An arginine, with its long, flexible arm and charged tip, stands out among the strand residues at this binding site. It belongs to our target, a cupin domain-containing protein from Streptomyces, and the binder is a nanobody.

Target sequence: MRDEPRPDEPWSVLEPWEAVGARLVVDEPAVKCWIEEVLPGESRPPHTHRHPWITVVLSGADGESRTPDGTLIAAGTAVEGTVRFNQPQLPFSHCMTNTSDRLLKLVAIELRTAPAAEEDGR

Starting nanobody: QVQLQESGGGLVQPGGSLRLSCAASGSTFIIIVMGWYRQAPGKQRELVAAIRSDGSTDYADSVKGRFTISRDNAKNTVYLQMNSLKPEDTAVYYCTASGGGAFIPYWGQGTQVTVSS

A model of the two together, with the target as the first chain:
């Protein structure tokens, strides 16, 4: 599994992503925690959430979320200090873009208290 | 937390029409994008249509020309007018809304649409 796309490669050719953020900082059976920094105009590679997670906004920005095929599914503002529990219908795949002139910095805390949503062999 | 309540689903014959509604409540932020997904038994969930607060829209190719998404910003309510319905449109339809929370949409519980003669 690749953590980052090549700069000029269409992300539609990327293998499935299991890392929900850029830098893994806690790796325990019950919880994984990533730190993510997204510069203005940059996008996070497409990735798949298979467990519930908490998002903590360390530095806020405006942004968009799209399906792996590029269709817009969300837009808005991440406000510094926000803590959100995410209960999506899993598995949930998306690509996030920072559409503002500010640094977006997030912590993603993945809660691994139950088996992942059924995806055989994963 | 944002709460989404879908309504308007039901049983309809092929060629018929339905209008779905979804009202969002409990938001502490301006809702920027609202949309509809659907999931048929044994299939992946797919985006049907999305609409931004400025009125711009996006549709899945399979529904273009037959479905129309609209919204009432004052009521935080999104609508899906579904015309010329086909058996392939049978699915649970889920409402979505977003505007905060790290760009992850909020989801409704879904409403069943069944197109059958």
């Amino acid at each position: 599994m690749r953590d980052e796309p090549r700069p000029d490669e269409p992300w539609s050719v990327l293998e499935p992503w299991e890392a929900v953020g850029a830098r893994l900082v806690v790796d325990e059976p019950a919880v994984k925690c990533w730190i993510e920094e997204v510069l203005p105009g940059e996008s996070r590679p497409p990735h798949t959430h298979r467990h519930p997670w908490i998002t903590v906004v360390l530095s806020g920005a405006d942004g968009e979320s799209r399906t792996p095929d590029g269709t817009l599914i969300a837009a808005g503002t991440a406000v510094e200090g926000t803590v959100r529990f995410n209960q999506p219908q899993l598995p949930f795949s998306h690509c996030m873009t920072n559409t503002s002139d500010r640094l977006l910095k997030l912590v993603a805390i993945e809660l691994r208290t139950a088996p992942a949503a059924e995806e055989d062999g994963r | 937390q944002v709460q989404l309540q879908e309504s308007g689903g039901g049983l309809v014959q092929p060629g018929g029409s339905l209008r779905l509604s979804c009202a969002a409540s409990g938001s502490t932020f301006i809702i920027i994008v609202m949309g509809w997904y659907r999931q048929a038994p044994g299939k992946q969930r797919e985006l049907v249509a999305a609409i931004r607060s400025d009125g711009s829209t996006d549709y899945a190719d399979s529904v273009k020309g037959r479905f129309t998404i609209s919204r009432d910003n004052a009521k935080n309510t999104v609508y899906l007018q579904m015309n010329s319905l086909k058996p392939e449109d049978t699915a649970v339809y889920y409402c979505t809304a977003s505007g905060g929370g790290a760009f992850i949409p909020y989801w409704g519980q879904g409403t069943q649409v069944t197109v059958s003669s």

All structures and changes in binding here come from computation, not experiment. Numbering runs sequentially along each chain, with no antibody scheme.

That arginine is the target's R84, and the binder's CDR3 runs past it, while CDR1, CDR2 and the framework meet the target's stretch from T71 to A75. Each variant carries one mutation and is compared with the incumbent, the best design so far.

## Variant 1: F103W

F103W, in CDR3, is predicted to be harmless, though no improvement. Phenylalanine lies against the target's D62, G63, G76, T77, A78 and M96. Tryptophan keeps much of this seat, reaches target L104 and hydrogen-bonds to the backbone of target A61 and G76, while binder R45 loses its hydrogen bond to target Q89. There seems to be room for either ring. The starting design remains the incumbent.

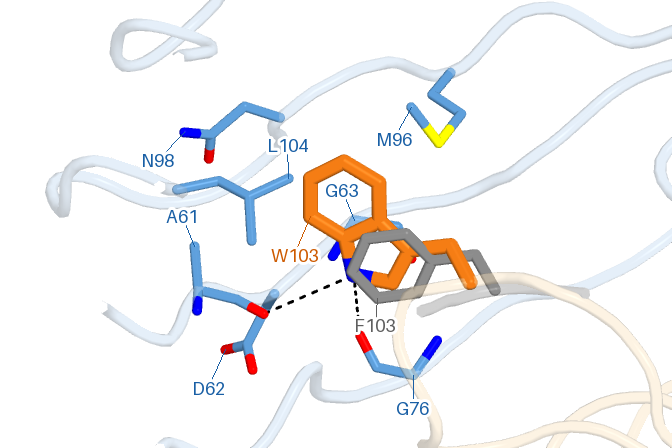
F103W near target A61, G76 and M96, with the old side chain gray, the new one orange and target residues blue. Only one of the repeated predictions is pictured each time, with dashes for its possible hydrogen bonds; the text goes by what most predictions agree on, which may be fewer bonds.

## Variant 2: I32V

Shortening a CDR1 side chain with I32V makes no appreciable predicted difference. Both residues touch the target's A75, so the extra carbon looks dispensable, although binder I104 loses contact with target H94. Isoleucine stays.

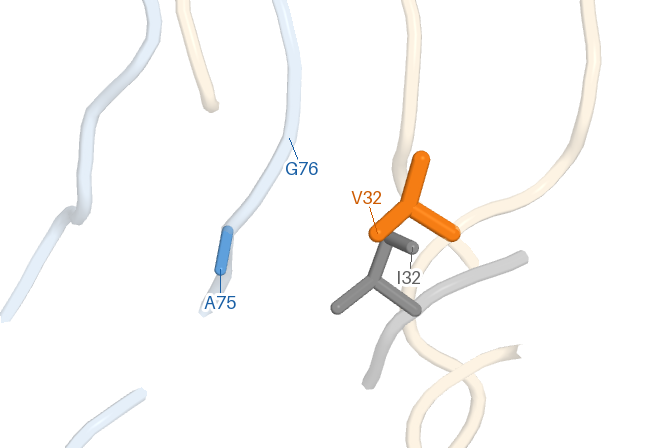
I32V beside target A75 and G76.

## Variant 3: G99L

G99L is predicted to be harmful. This CDR3 glycine forms backbone-to-backbone hydrogen bonds with the target's A75 and T77, and with leucine no reliable pose emerges. Such close pairing may leave little room for a side chain.

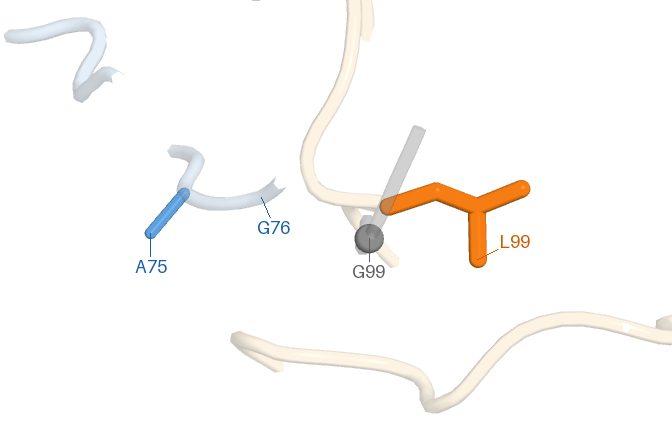
G99L laid onto the earlier design's pose, with target A75 and G76.

## Variant 4: G99D

The prediction for G99D is also harmful. The binder can no longer be placed with confidence. Since a charged side chain fares like a greasy one, the likely problem is losing glycine's small size or backbone freedom.

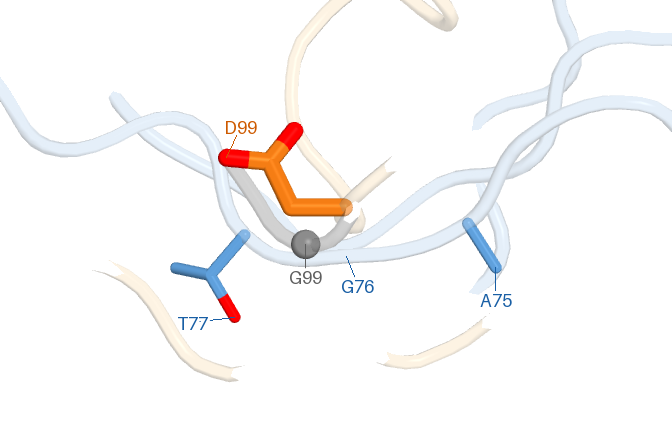
G99D laid onto the earlier design's pose, with target A75, G76 and T77.

## Variant 5: S98Y

S98Y, next door in CDR3, is predicted to be very harmful. Serine rests against the target's A74 and hydrogen-bonds to the backbone of A75. Tyrosine gives no dependable pose, plausibly because its hydroxyl sits at the far end of a ring too bulky for this spot.

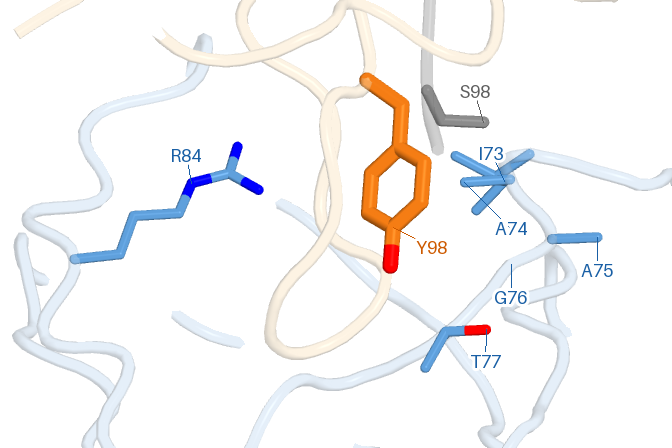
S98Y with target A74, A75 and R84.

## Variant 6: D58I

In CDR2, D58I comes out as harmful in the prediction. Aspartate only grazes the target's L72, yet isoleucine leaves the binding pose uncertain. So faint a contact does not explain the loss.

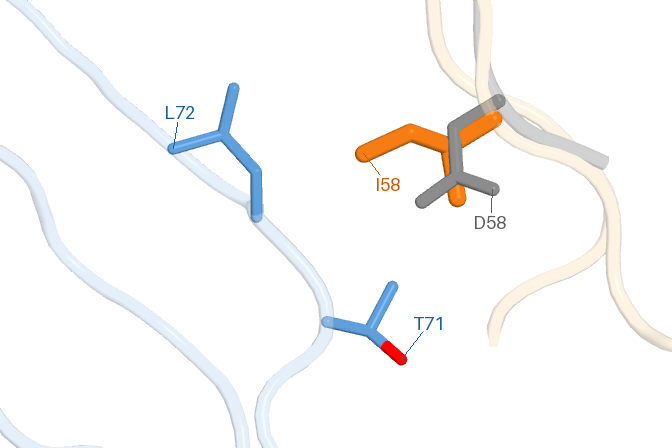
D58I near target T71 and L72.

## Variant 7: A50T

A50T, also in CDR2, is predicted to be helpful. Alanine makes no consistent contact, whereas threonine hydrogen-bonds to the backbone of target L72 and touches I73. Its hydroxyl probably satisfies an available backbone group while its methyl suits the nonpolar surroundings. Elsewhere, binder Y37 leaves target I73, and binder R45 shifts its hydrogen bonding to the backbone of target Q89 and P91. This variant becomes the incumbent.

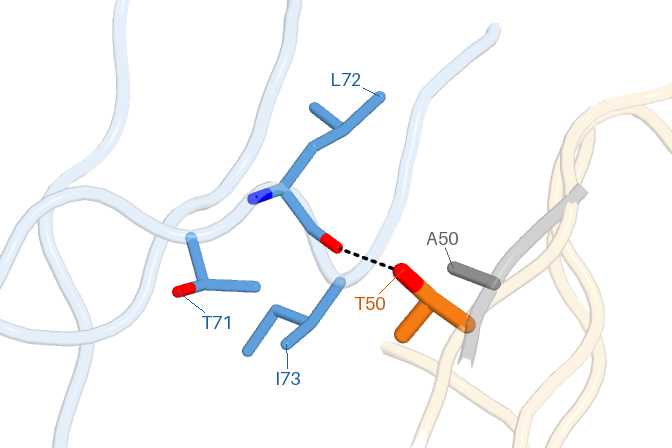
A50T with target T71, L72 and I73.

## Variant 8: I104M

The CDR3 mutation I104M is also expected to help. Isoleucine contacts the target's W53, R84 and F92. Methionine keeps both aromatic partners and the backbone hydrogen bond to R84, but no longer leans on that arginine. An unbranched, flexible chain may fit the rings better. Binder P105 gains contact with target I73, while binder R45 and Y94 lose contacts around target Q89. M104 joins T50 in the incumbent.

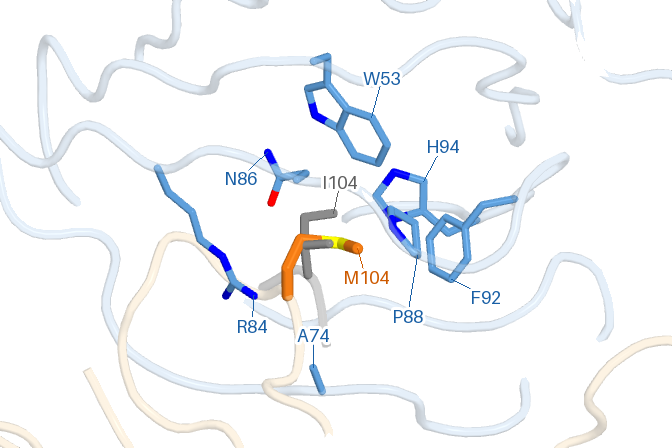
I104M with target W53, R84 and F92.

## Variant 9: G99Y

Severe harm is predicted for G99Y. Glycine still pairs with the backbone of target A75 and T77, and tyrosine yields no trustworthy pose. As with leucine and aspartate, crowding is a reasonable inference.

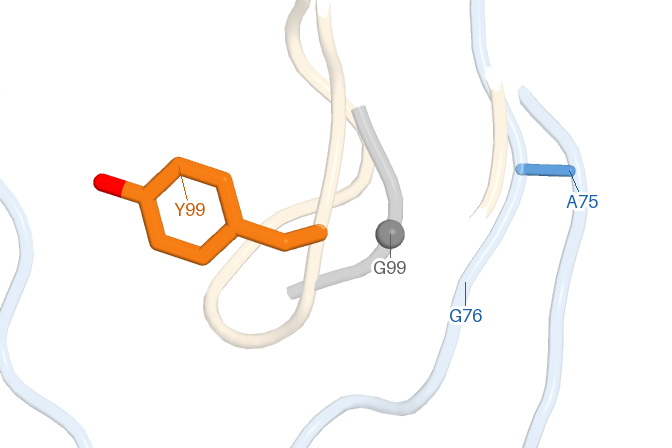
G99Y beside target A75 and G76.

## Variant 10: F103N

F103N is predicted to be strongly harmful. Phenylalanine spans target residues including G63, A78, M96 and now L104; with asparagine, the model finds no convincing arrangement. Given that tryptophan is tolerated, this position appears to need a broad, largely nonpolar face, which a small amide cannot supply.

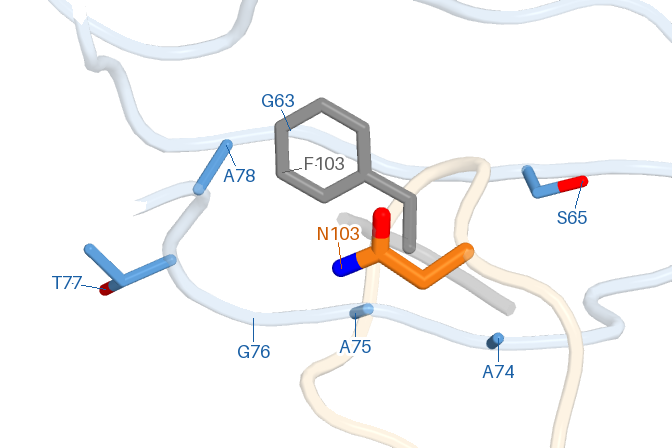
F103N laid onto the earlier design's pose, with target G63, G76 and A78.

## Variant 11: A102P

A102P, in CDR3, proves helpful in the prediction. Alanine touches the target's T55, and proline keeps that contact while adding R84. Binder G101 trades its hydrogen bond to target R84 for backbone pairing with T77. Proline's ring may both fill space and hold the loop in a suitable shape. The incumbent now carries T50, P102 and M104.

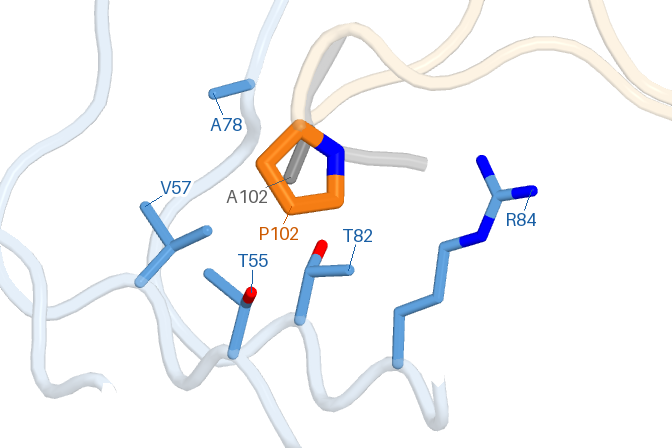
A102P with target T55, A78 and R84.

## Variant 12: Y106S

At the end of CDR3, Y106S is predicted to do harm. Tyrosine lies against the target's R84, which serine hardly reaches. Aromatic rings pair well with arginine's flat, charged tip, and that may be what is lost.

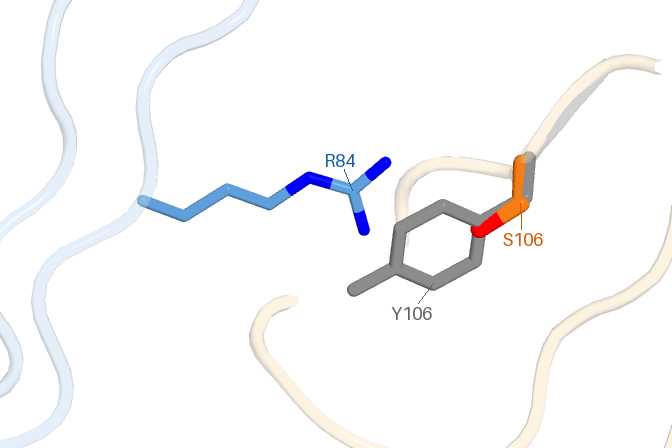
Y106S with target R84.

## Variant 13: G99N

G99N is computed to be very harmful. This time a pose is available, and in it asparagine merely brushes target R84 instead of pairing with A75 and T77. Binder S98 loses its hydrogen bond to target A75 as well. New contacts, such as binder Y37 with target F92, suggest that the interface shifts to accommodate the side chain.

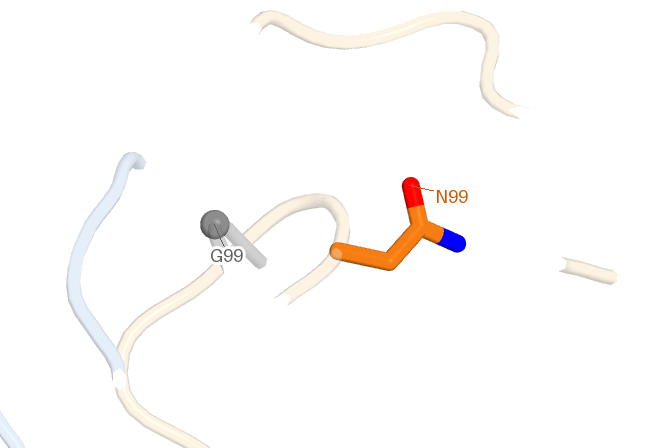
G99N with the old binder laid onto the new pose, and no target residue close enough to be drawn.

## Variant 14: I32V

Tried on the current incumbent, I32V is again predicted to be harmless and neutral. Valine preserves the contact with target A75, a small surface that either side chain can apparently cover. The incumbent keeps isoleucine.

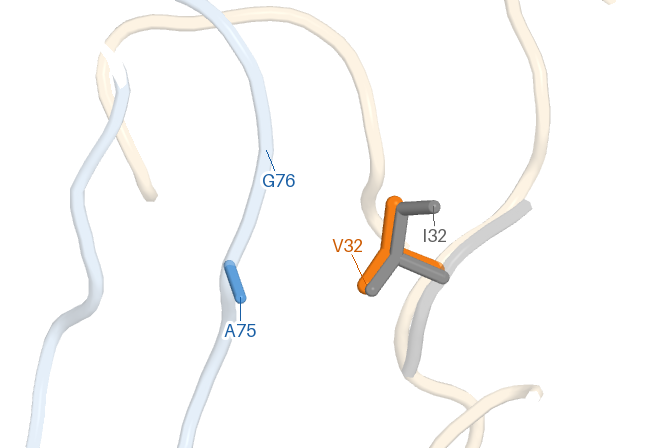
I32V next to target A75 and G76.

## Variant 15: G99R

For G99R, the predicted effect is severely harmful. Where glycine pairs with target A75 and T77, arginine leaves no credible pose. Nonpolar, aromatic, polar and charged replacements have all lost ground here, pointing to geometry as the constraint.

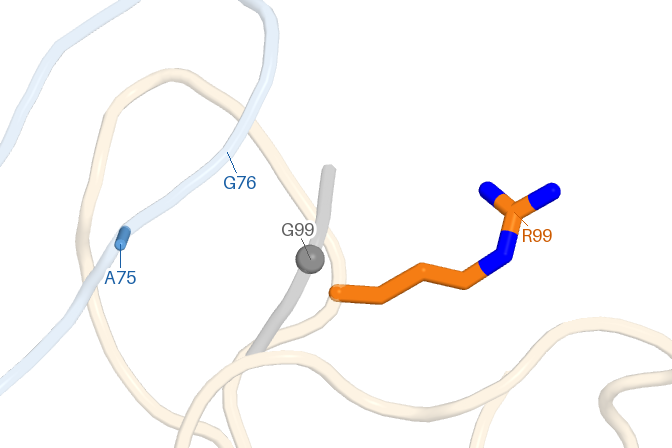
G99R beside target A75 and G76.

## Variant 16: Y106L

Y106L is expected to be harmful. Leucine has no lasting contact where tyrosine meets target R84, and binder V33 and G99 lose their links to target A75. Together with serine, this suggests that the ring matters and hydrophobicity alone is insufficient.

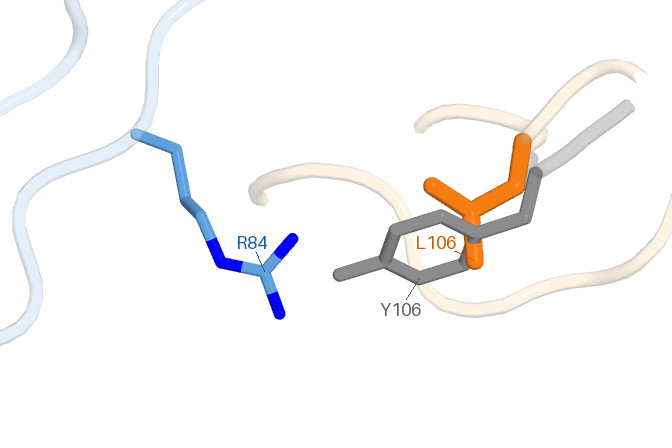
Y106L with target R84.

## Variant 17: R52W

The CDR2 mutation R52W is predicted to be highly harmful. Arginine forms a salt bridge with the target's E64 and touches L72, despite lying near the like-charged R66. Tryptophan contacts target L72 and A75 but cannot make the bridge, and binder T50 loses its hydrogen bond. Added nonpolar contact seems a poor substitute.

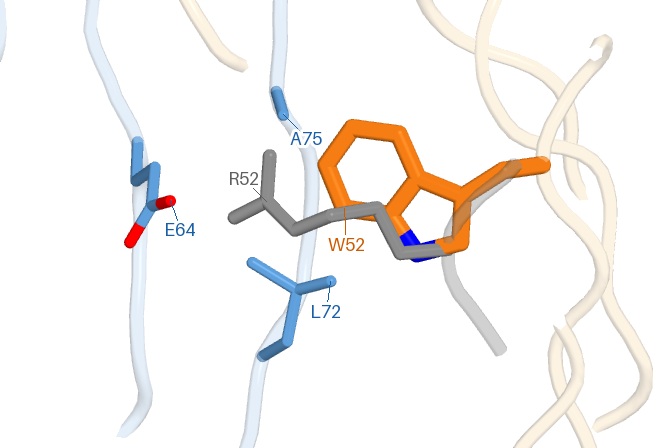
R52W with target E64, L72 and A75.

## Variant 18: T50A

Reverting with T50A does great harm, according to the prediction. Threonine now both touches target L72 and hydrogen-bonds to its backbone, while alanine does neither. No other contact changes, which supports a direct role for threonine.

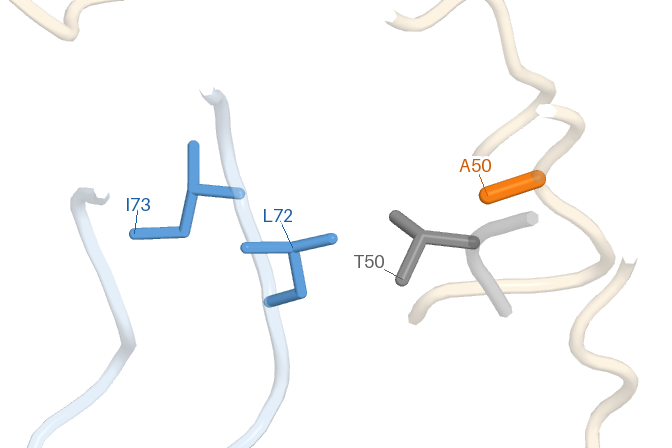
T50A with target L72 and I73.

## Variant 19: R52L

R52L is predicted to be very harmful. Leucine retains the contact with target L72, but the salt bridge to E64 disappears, along with binder T50's hydrogen bond. Both losses also occur with tryptophan, so arginine may supply a charge pair and help position its neighbor.

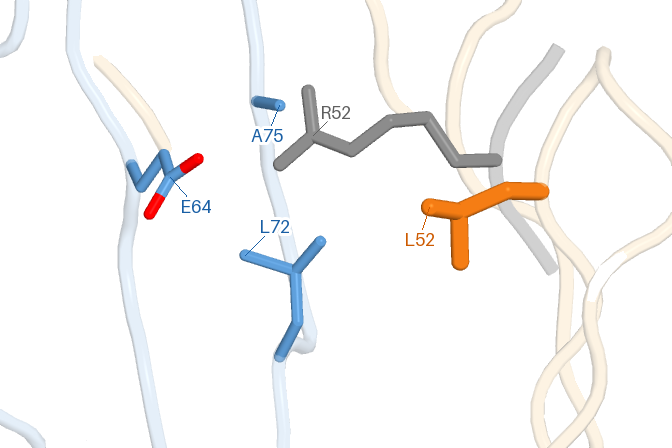
R52L with target E64, L72 and A75.

## What the predictions favor

The best design is variant 11, which combines A50T, I104M and A102P. It is predicted to bind far better than the start, with moderate confidence in the modelled interface.

Final nanobody: QVQLQESGGGLVQPGGSLRLSCAASGSTFIIIVMGWYRQAPGKQRELVATIRSDGSTDYADSVKGRFTISRDNAKNTVYLQMNSLKPEDTAVYYCTASGGGPFMPYWGQGTQVTVSS

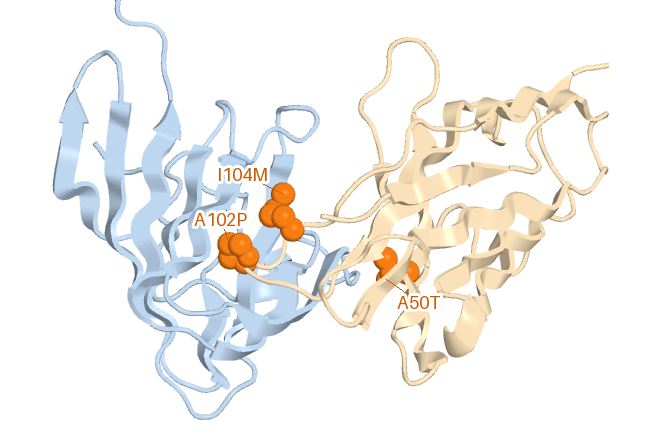
The whole final complex, with the target pale blue, the binder pale orange and side chains that differ from the start as orange spheres.

The predictions favor a binder that hydrogen-bonds to the target's backbone: T50 at target L72, S98 at A75, G99 at A75 and T77, and G101 at T77. Keep glycine at binder position 99 and avoid a bulky ring at 98.

The rest of CDR3 supplies the packing. The models prefer proline at 102 against target T55 and R84, a large aromatic at 103 toward target A78 and M96, methionine at 104 against target W53 and F92, and tyrosine at 106 beside target R84. In CDR1, either isoleucine or valine at 32 suits target A75.

Charge is favored in CDR2, where R52 pairs with target E64 and, in the final model, D58 pairs with target R66. Avoid replacing either with a hydrophobic residue, stripping the hydroxyl-bearing side chain from 50, or giving up the rings at 103 and 106.